An arginine on one helix of the target does double duty in the starting model, forming a salt bridge with a binder aspartate while also hydrogen bonding to that residue's backbone. The target is an ABM domain-containing protein from Nocardiopsaceae, and the binder is a nanobody of 125 residues. Every structure here is computed, as is every verdict on whether binding rises, falls or stays level.

The target sequence: MNPVALVISIRVLPGRRDAFLRGISRNAANALRHEPGCRRFDVVGDPTDENAFWVYEVFADEDALAAHRRTPHFLRWQREKAELVVPDSQVDRLGPLLVGGA

The starting nanobody: DVQLVESGGGLVQPGGSLRLSCAASGRTSGILETGWFRQAPGKAREFVVAIYDGGDTIDAVSLEGRFTISRDNAKNTVYLQINSLRPEDTAVYYCASFARDSSSSPTFRVFRDYWGQGTLVTVSS

Here is the predicted structure of the unmutated complex.
Amino acid sequence: MNPVALVISIRVLPGRRDAFLRGISRNAANALRHEPGCRRFDVVGDPTDENAFWVYEVFADEDALAAHRRTPHFLRWQREKAELVVPDSQVDRLGPLLVGGA
Amino acid sequence: DVQLVESGGGLVQPGGSLRLSCAASGRTSGILETGWFRQAPGKAREFVVAIYDGGDTIDAVSLEGRFTISRDNAKNTVYLQINSLRPEDTAVYYCASFARDSSSSPTFRVFRDYWGQGTLVTVSS
């Protein structure tokens, strides 16, 4: 099966940027350290808007992504994130990783 | 796309209970998460509780478990049970689903939030 790439766009509420970065950093670190199926977890800033971000995640397959979404660190992060991000701002784009694999 | 319709709001007495419903129609098989938010007059919209397609739930810590989410898959409906109502719970309550968008293709899937119009809950002072 091909790895699965997830590209997320998201906006953070004014004044919540630092809390967002701290929380997503913990989630990313836990994913990379504790999930054998998590291959990549990057947070990318938008140079034109300090409260806009892209998140790039790669999982070994669909089952690995599903497992990620059941982890305690993911669920904890989702609870924190719900109060940090602009409602209606998150879009996830999910597809097979066709080229890459650092 | 998913369409969401909330119902069950109204005027209630302090200490009472209320159950809100969020009926989903359209592309409901693509829903990853459904949640409840609320917005009190003059305040920002705040998260209340959510349920994932696998059944796991998350809730806002500050609400101390007075808000319970449940799902009836046969009816494509998510419920919010609100217990021990207080005047500060007065707000417009919205349901939202993070769901597969109709712009998706078999190999590239797009997910975004879809919102209902809200239902007003008023707790008498």

Residues are numbered sequentially along each chain, not by an antibody scheme. The nanobody's CDR2 loop lies against the helix bearing target Phe74, Leu75, Gln78 and that arginine, Arg79. Its CDR3 loop runs beside the strand from target Val91 to Leu94 and reaches Pro87 and Asp88. Each mutant carries one mutation in the binder and is compared with its parent, the best design up to that point.

Is the Val110 to Ala mutant predicted to bind the target more strongly? No, it appears to bind far more weakly. In the parent, this CDR3 valine rests against target Arg93, between binder Arg109 and Phe111, whose backbones hydrogen bond to the target strand. With alanine, the complex has no reliable arrangement. Valine's branched side chain favors an extended backbone and offers more nonpolar surface, so it may both shape this stretch and cover the arginine's stem.

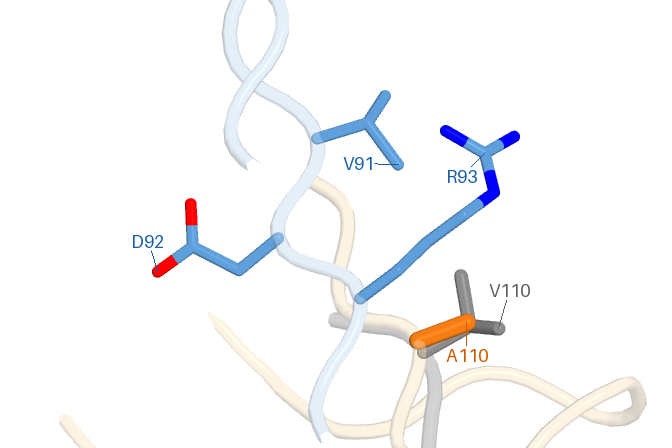
Binder Val110 to Ala beside target Val91, Asp92 and Arg93, with the old side chain in gray, the new one in orange and target residues in blue. Each close-up shows one of several predicted models, with close polar atoms joined by dashes; some don't hold up in repeat predictions, and the text doesn't count them.

If Leu32 were changed to Trp, would predicted binding suffer? Yes, and badly. This CDR1 leucine only grazes target Arg69, and the tryptophan mutant cannot be placed on the target with confidence. A light contact need not mean spare room: the large indole may crowd the target or disturb the nanobody's own loops.

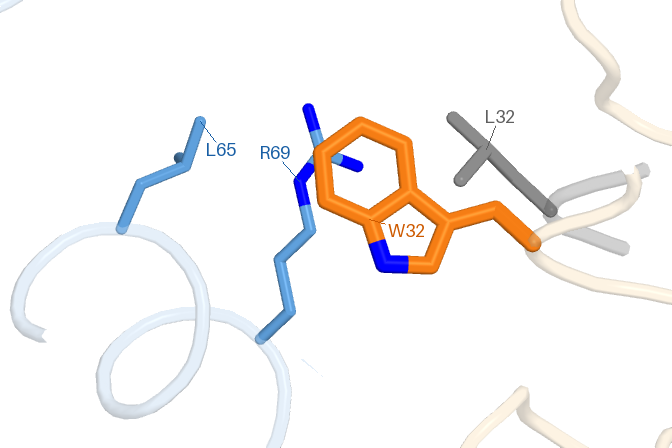
Binder Leu32 to Trp, shown with target Leu65 and Arg69.

Is the Asp113 to Ser mutant expected to be worse at binding than its parent? No, it is better. The CDR3 aspartate hydrogen bonds to the backbone of target Asp88, but doing so brings the negative side chains close together. Serine stays in contact with Asp88 while shedding both the bond and the charge. Relief from repulsion seems to be worth more than the lost bond, and this mutant becomes the parent.

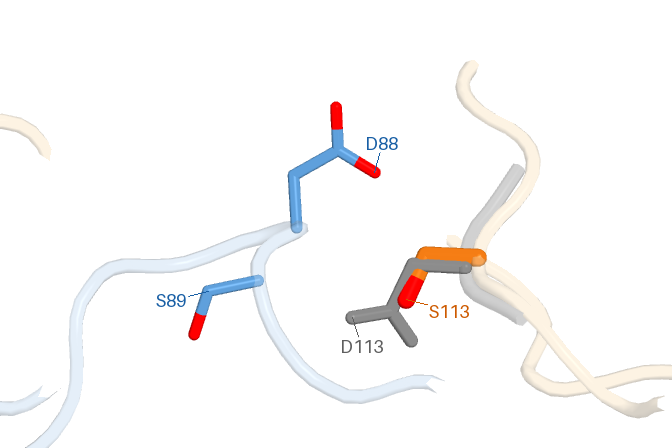
Binder Asp113 to Ser, shown with target Asp88 and Ser89.

Is modelled binding impaired by Ile58 to Pro? Yes, severely. From CDR2, the isoleucine lies across target Leu75, Gln78 and Arg79, a good place for a nonpolar side chain to meet a leucine and the carbon stems of polar residues. The proline mutant finds no convincing fit. Proline has less reach, restricts the backbone and lacks an amide hydrogen, any of which could upset the neighboring link from binder Asp59 to target Arg79.

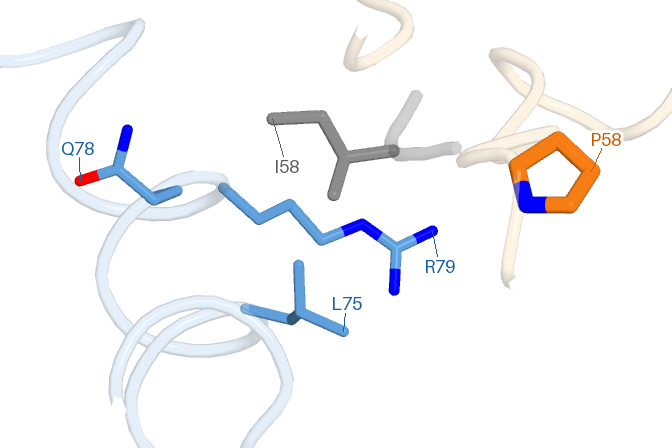
Binder Ile58 to Pro, shown with target Leu75, Gln78 and Arg79.

Is the Tyr52 to Leu mutant predicted to bind more tightly? No, it looks much weaker. This CDR2 tyrosine nestles against target Phe74, Leu75 and Gln78, and hydrogen bonds to the glutamine. With leucine, the model no longer settles on a way to dock. Being hydrophobic is apparently not enough here, perhaps because a shorter, branched side chain cannot cover the helix as a flat ring does.

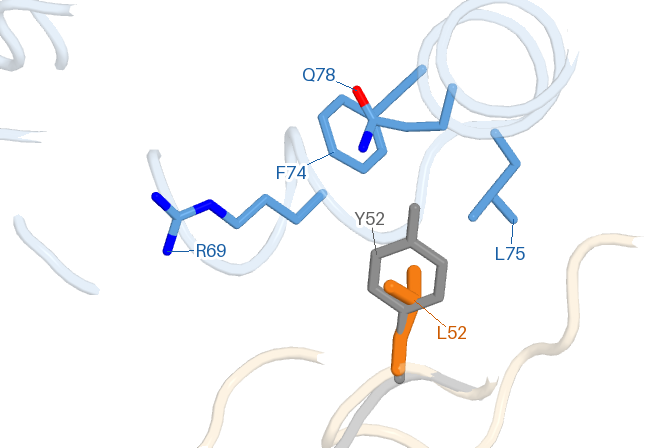
Binder Tyr52 to Leu, shown with target Arg69, Phe74, Leu75 and Gln78.

Would changing Phe98 to Leu hurt computed binding? Yes, binding would suffer. The phenylalanine, near the start of CDR3, presses against target Gln90 and Asp92, whereas leucine only brushes them. Farther along the loop, binder Phe108 also loses touch with target Gly95. The smaller side chain probably leaves a gap, and the distant loss suggests that the ring helps position the rest of CDR3.

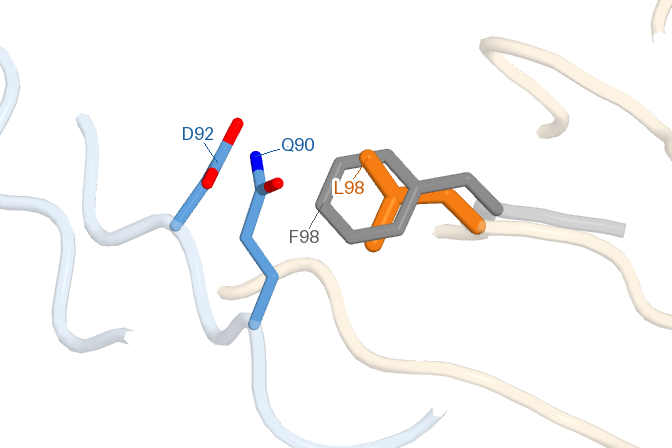
Binder Phe98 to Leu, shown with target Gln90 and Asp92.

Is the Phe108 to Glu mutant a poorer predicted binder than the parent? Yes, it is worse. This CDR3 ring lies over target Gly95, where the absence of a side chain lets a flat group approach the backbone. Glutamate makes no lasting contact, and the nanobody docks differently. A flexible, charged side chain that prefers water is likely a poor substitute for that flat surface.

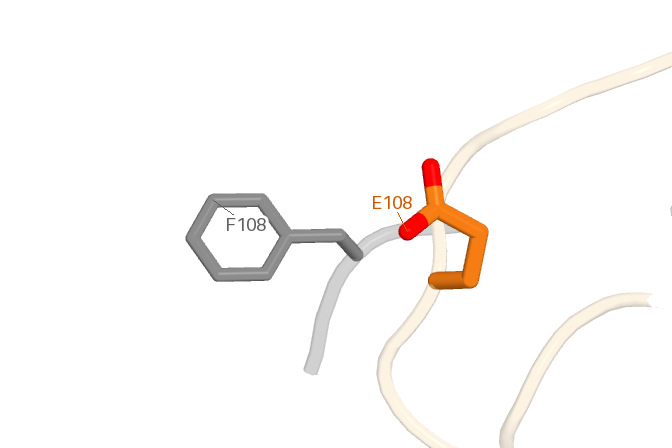
Close-up of binder Phe108 to Glu.

Is predicted binding impaired by Phe108 to Tyr? No, it is roughly preserved. Where phenylalanine meets target Gly95, tyrosine leans on target Arg93 and forms a hydrogen bond with it. The position seems to accept either ring, but the added bond brings no clear gain, possibly because it only replaces bonds to water. The parent keeps its phenylalanine.

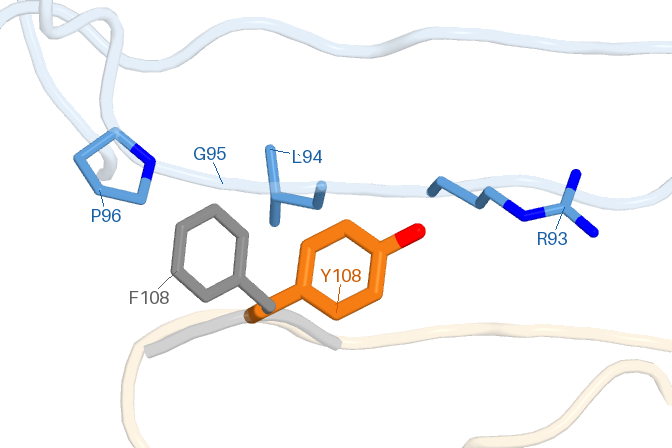
Binder Phe108 to Tyr, shown with target Arg93, Leu94, Gly95 and Pro96.

Does the Leu32 to Tyr mutant bind more strongly in the model? No, it appears to bind far more weakly. The leucine's glancing contact with target Arg69 gives way to a complex with no dependable geometry. Aromatic rings often stack well on arginine, yet tyrosine fares as poorly as tryptophan here. The contacts do not reveal why, though limited room would account for both.

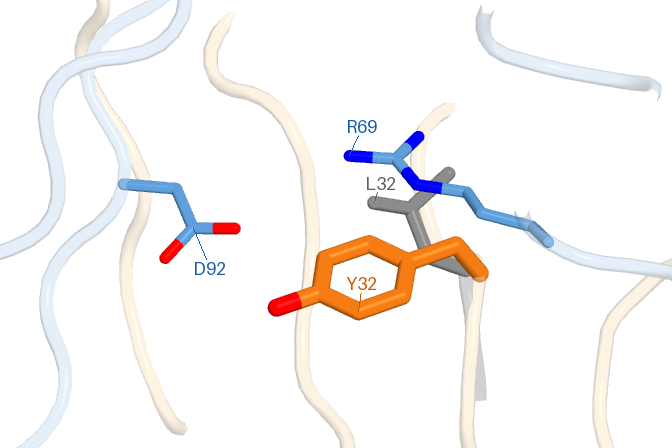
Binder Leu32 to Tyr, shown with target Arg69 and Asp92.

If Phe111 became Thr, would binding be expected to suffer? Yes, greatly. This CDR3 residue pairs backbone to backbone with target Asp92, as in a beta sheet, and its ring lies against the same residue. With threonine, the nanobody's placement becomes uncertain. Threonine suits strands and could in principle make the same backbone bond, so the missing nonpolar bulk is the likelier cause.

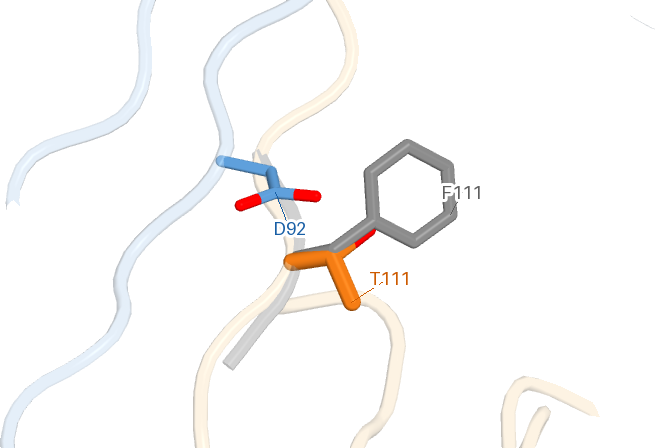
Binder Phe111 to Thr, shown with target Asp92.

Is the Phe108 to Pro mutant worse than the parent at binding in the prediction? Yes, it is worse. The contact with target Gly95 disappears, proline finds no stable partner, and the nanobody takes up another position. Proline may bend the loop, but since glutamate has a similar effect and tyrosine is tolerated, the simplest reading is that this position needs an aromatic ring.

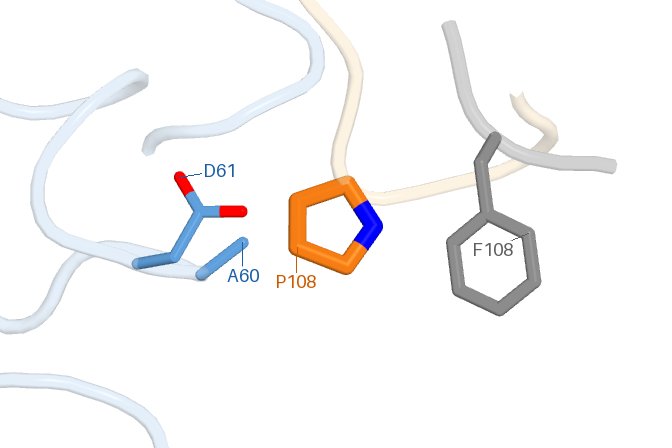
Binder Phe108 to Pro, shown with target Ala60 and Asp61.

Is computed binding impaired by Tyr52 to Arg? Yes, heavily. Arginine retains none of tyrosine's hold on target Phe74, Leu75 and Gln78, and the nanobody shifts. The rest of CDR2 lets go as well: binder Asp56 leaves Leu75, Ile58 leaves Gln78, and Asp59 loses its backbone hydrogen bond to Arg79. A charged, flexible side chain probably cannot settle on this largely nonpolar patch, and the surrounding contacts seem to depend on a residue that can.

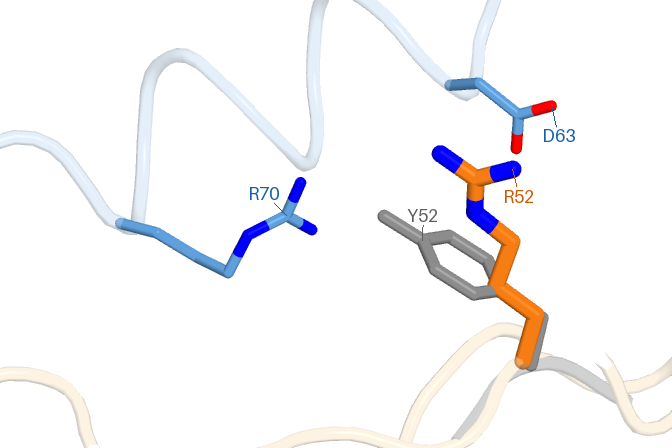
Binder Tyr52 to Arg, shown with target Asp63 and Arg70.

Is the Phe111 to Tyr mutant predicted to bind the target more strongly? No, it appears far weaker. The parent's close fit against target Asp92 is replaced by a complex that cannot be modelled with any assurance. Only a hydroxyl is added, which suggests that the tip of the ring sits somewhere too tight or too nonpolar for it. The same swap is harmless at binder position 108, so even a conservative mutation depends on its surroundings.

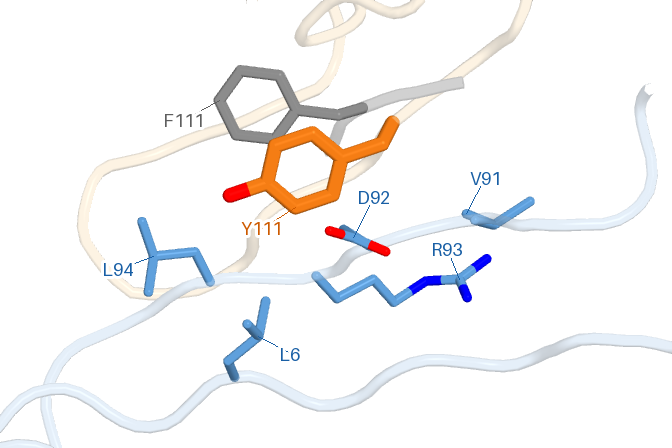
Binder Phe111 to Tyr, shown with target Leu6, Val91, Asp92, Arg93 and Leu94.

Would modelled binding suffer if Phe111 were changed to Ile? Yes, though less than with threonine or tyrosine. Isoleucine keeps both the backbone hydrogen bond and the side-chain contact with target Asp92. Elsewhere, binder framework residue Arg45 gains a contact with target Pro87, while binder Asp56 loses its contact with target Leu75. A purely nonpolar side chain seems enough to preserve the strand pairing, with phenylalanine presumably filling the space better.

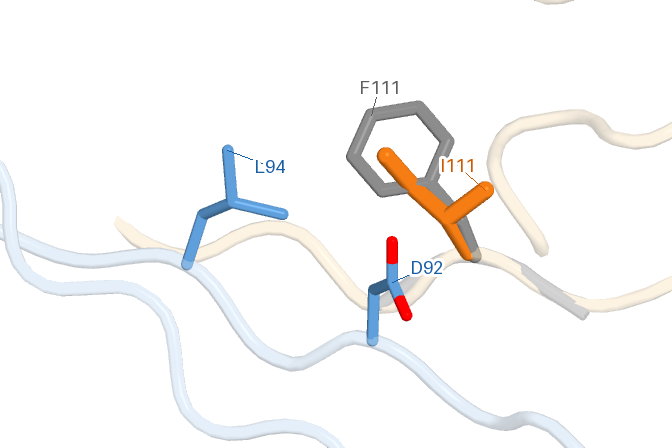
Binder Phe111 to Ile, shown with target Asp92 and Leu94.

Is the Arg112 to Gly mutant expected to bind less well than the parent? Yes, it is far worse. This CDR3 arginine lies along target Val91, although its positive charge is close to that of target Arg93. Glycine removes the repulsion but holds no consistent contact, and the nanobody binds in a different way. Losing the long stem against Val91 and loosening the backbone beside the strand pairing probably outweigh any electrostatic relief.

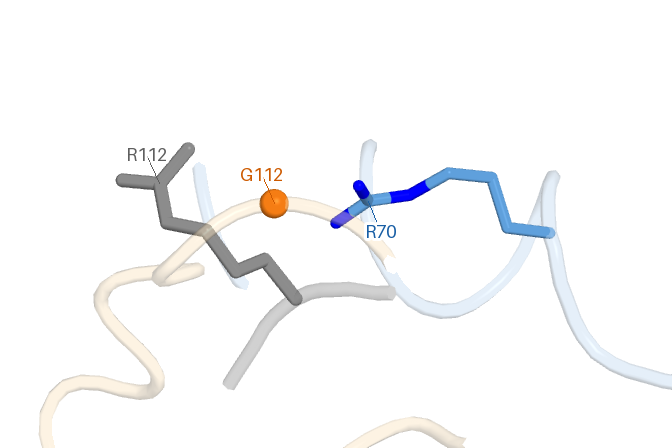
Binder Arg112 to Gly, shown with target Arg70.

Is predicted binding impaired by Tyr52 to Phe? Not at all; it is enhanced. Phenylalanine keeps the contacts with target Phe74, Leu75 and Gln78 and gives up the hydrogen bond to Gln78. Taken with leucine and arginine, this points to the ring as the useful part. The hydroxyl may cost more to strip of water than its bond repays. The mutation is carried forward alongside Ser113.

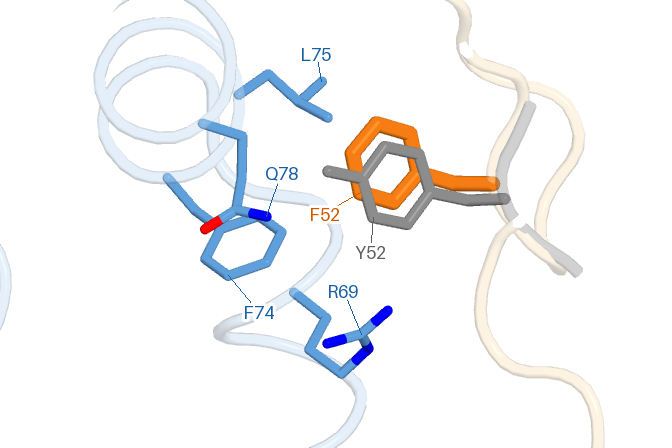
Binder Tyr52 to Phe, shown with target Arg69, Phe74, Leu75 and Gln78.

Is the Ser113 to Tyr mutant predicted to bind more tightly? Yes, it appears to bind more strongly. Serine touches target Asp88, while tyrosine settles against target Pro87 instead. Aromatic faces sit well on proline rings, so tyrosine plausibly adds a favorable nonpolar contact while still keeping negative charge away from Asp88. This mutation is kept too.

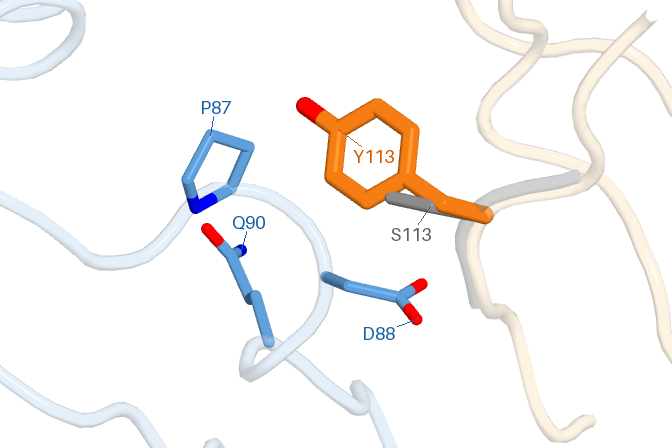
Binder Ser113 to Tyr, shown with target Pro87, Asp88 and Gln90.

That mutant is the best design overall. It differs from the start by Tyr52 to Phe and Asp113 to Tyr, the latter by way of serine. Its predicted binding is far better than the starting nanobody's, and its interface is modelled with confidence.

The final sequence: DVQLVESGGGLVQPGGSLRLSCAASGRTSGILETGWFRQAPGKAREFVVAIFDGGDTIDAVSLEGRFTISRDNAKNTVYLQINSLRPEDTAVYYCASFARDSSSSPTFRVFRYYWGQGTLVTVSS

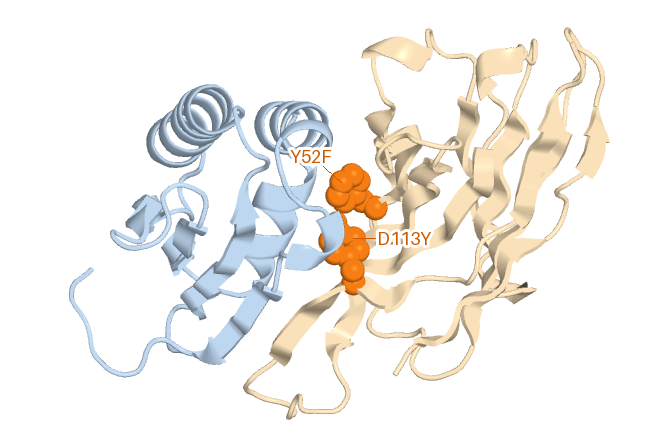
The whole final complex, with the target in pale blue, the binder in pale orange and the side chains that differ from the start as orange spheres.

On the target's helix, the predictions favor a plain aromatic ring at binder position 52, facing Phe74, Leu75 and Gln78, with Ile58 beside it. Along the target's strand, they favor a CDR3 that pairs its backbone with Asp92 and Leu94 and backs up that pairing with substantial side chains: Phe98, Val110, Phe111, Arg112, and phenylalanine or tyrosine at 108. Near target Pro87 and Asp88, they favor an uncharged residue at binder position 113, with tyrosine the best of those tried. The salt bridges from binder Asp59 to target Arg79 and from binder Arg109 to target Glu62 appear in both the starting and final models, as does binder Trp115 against target Pro87 and Asp88, though none is tested by mutation.

The predictions disfavor negative charge next to target Asp88, large rings at binder position 32, proline at 58 or 108, glutamate at 108, leucine or arginine at 52, and a hydroxyl at 111. They also disfavor shrinking the side chains that line the target's strand. Overall, they reward well-fitted nonpolar surface more than additional side-chain hydrogen bonds.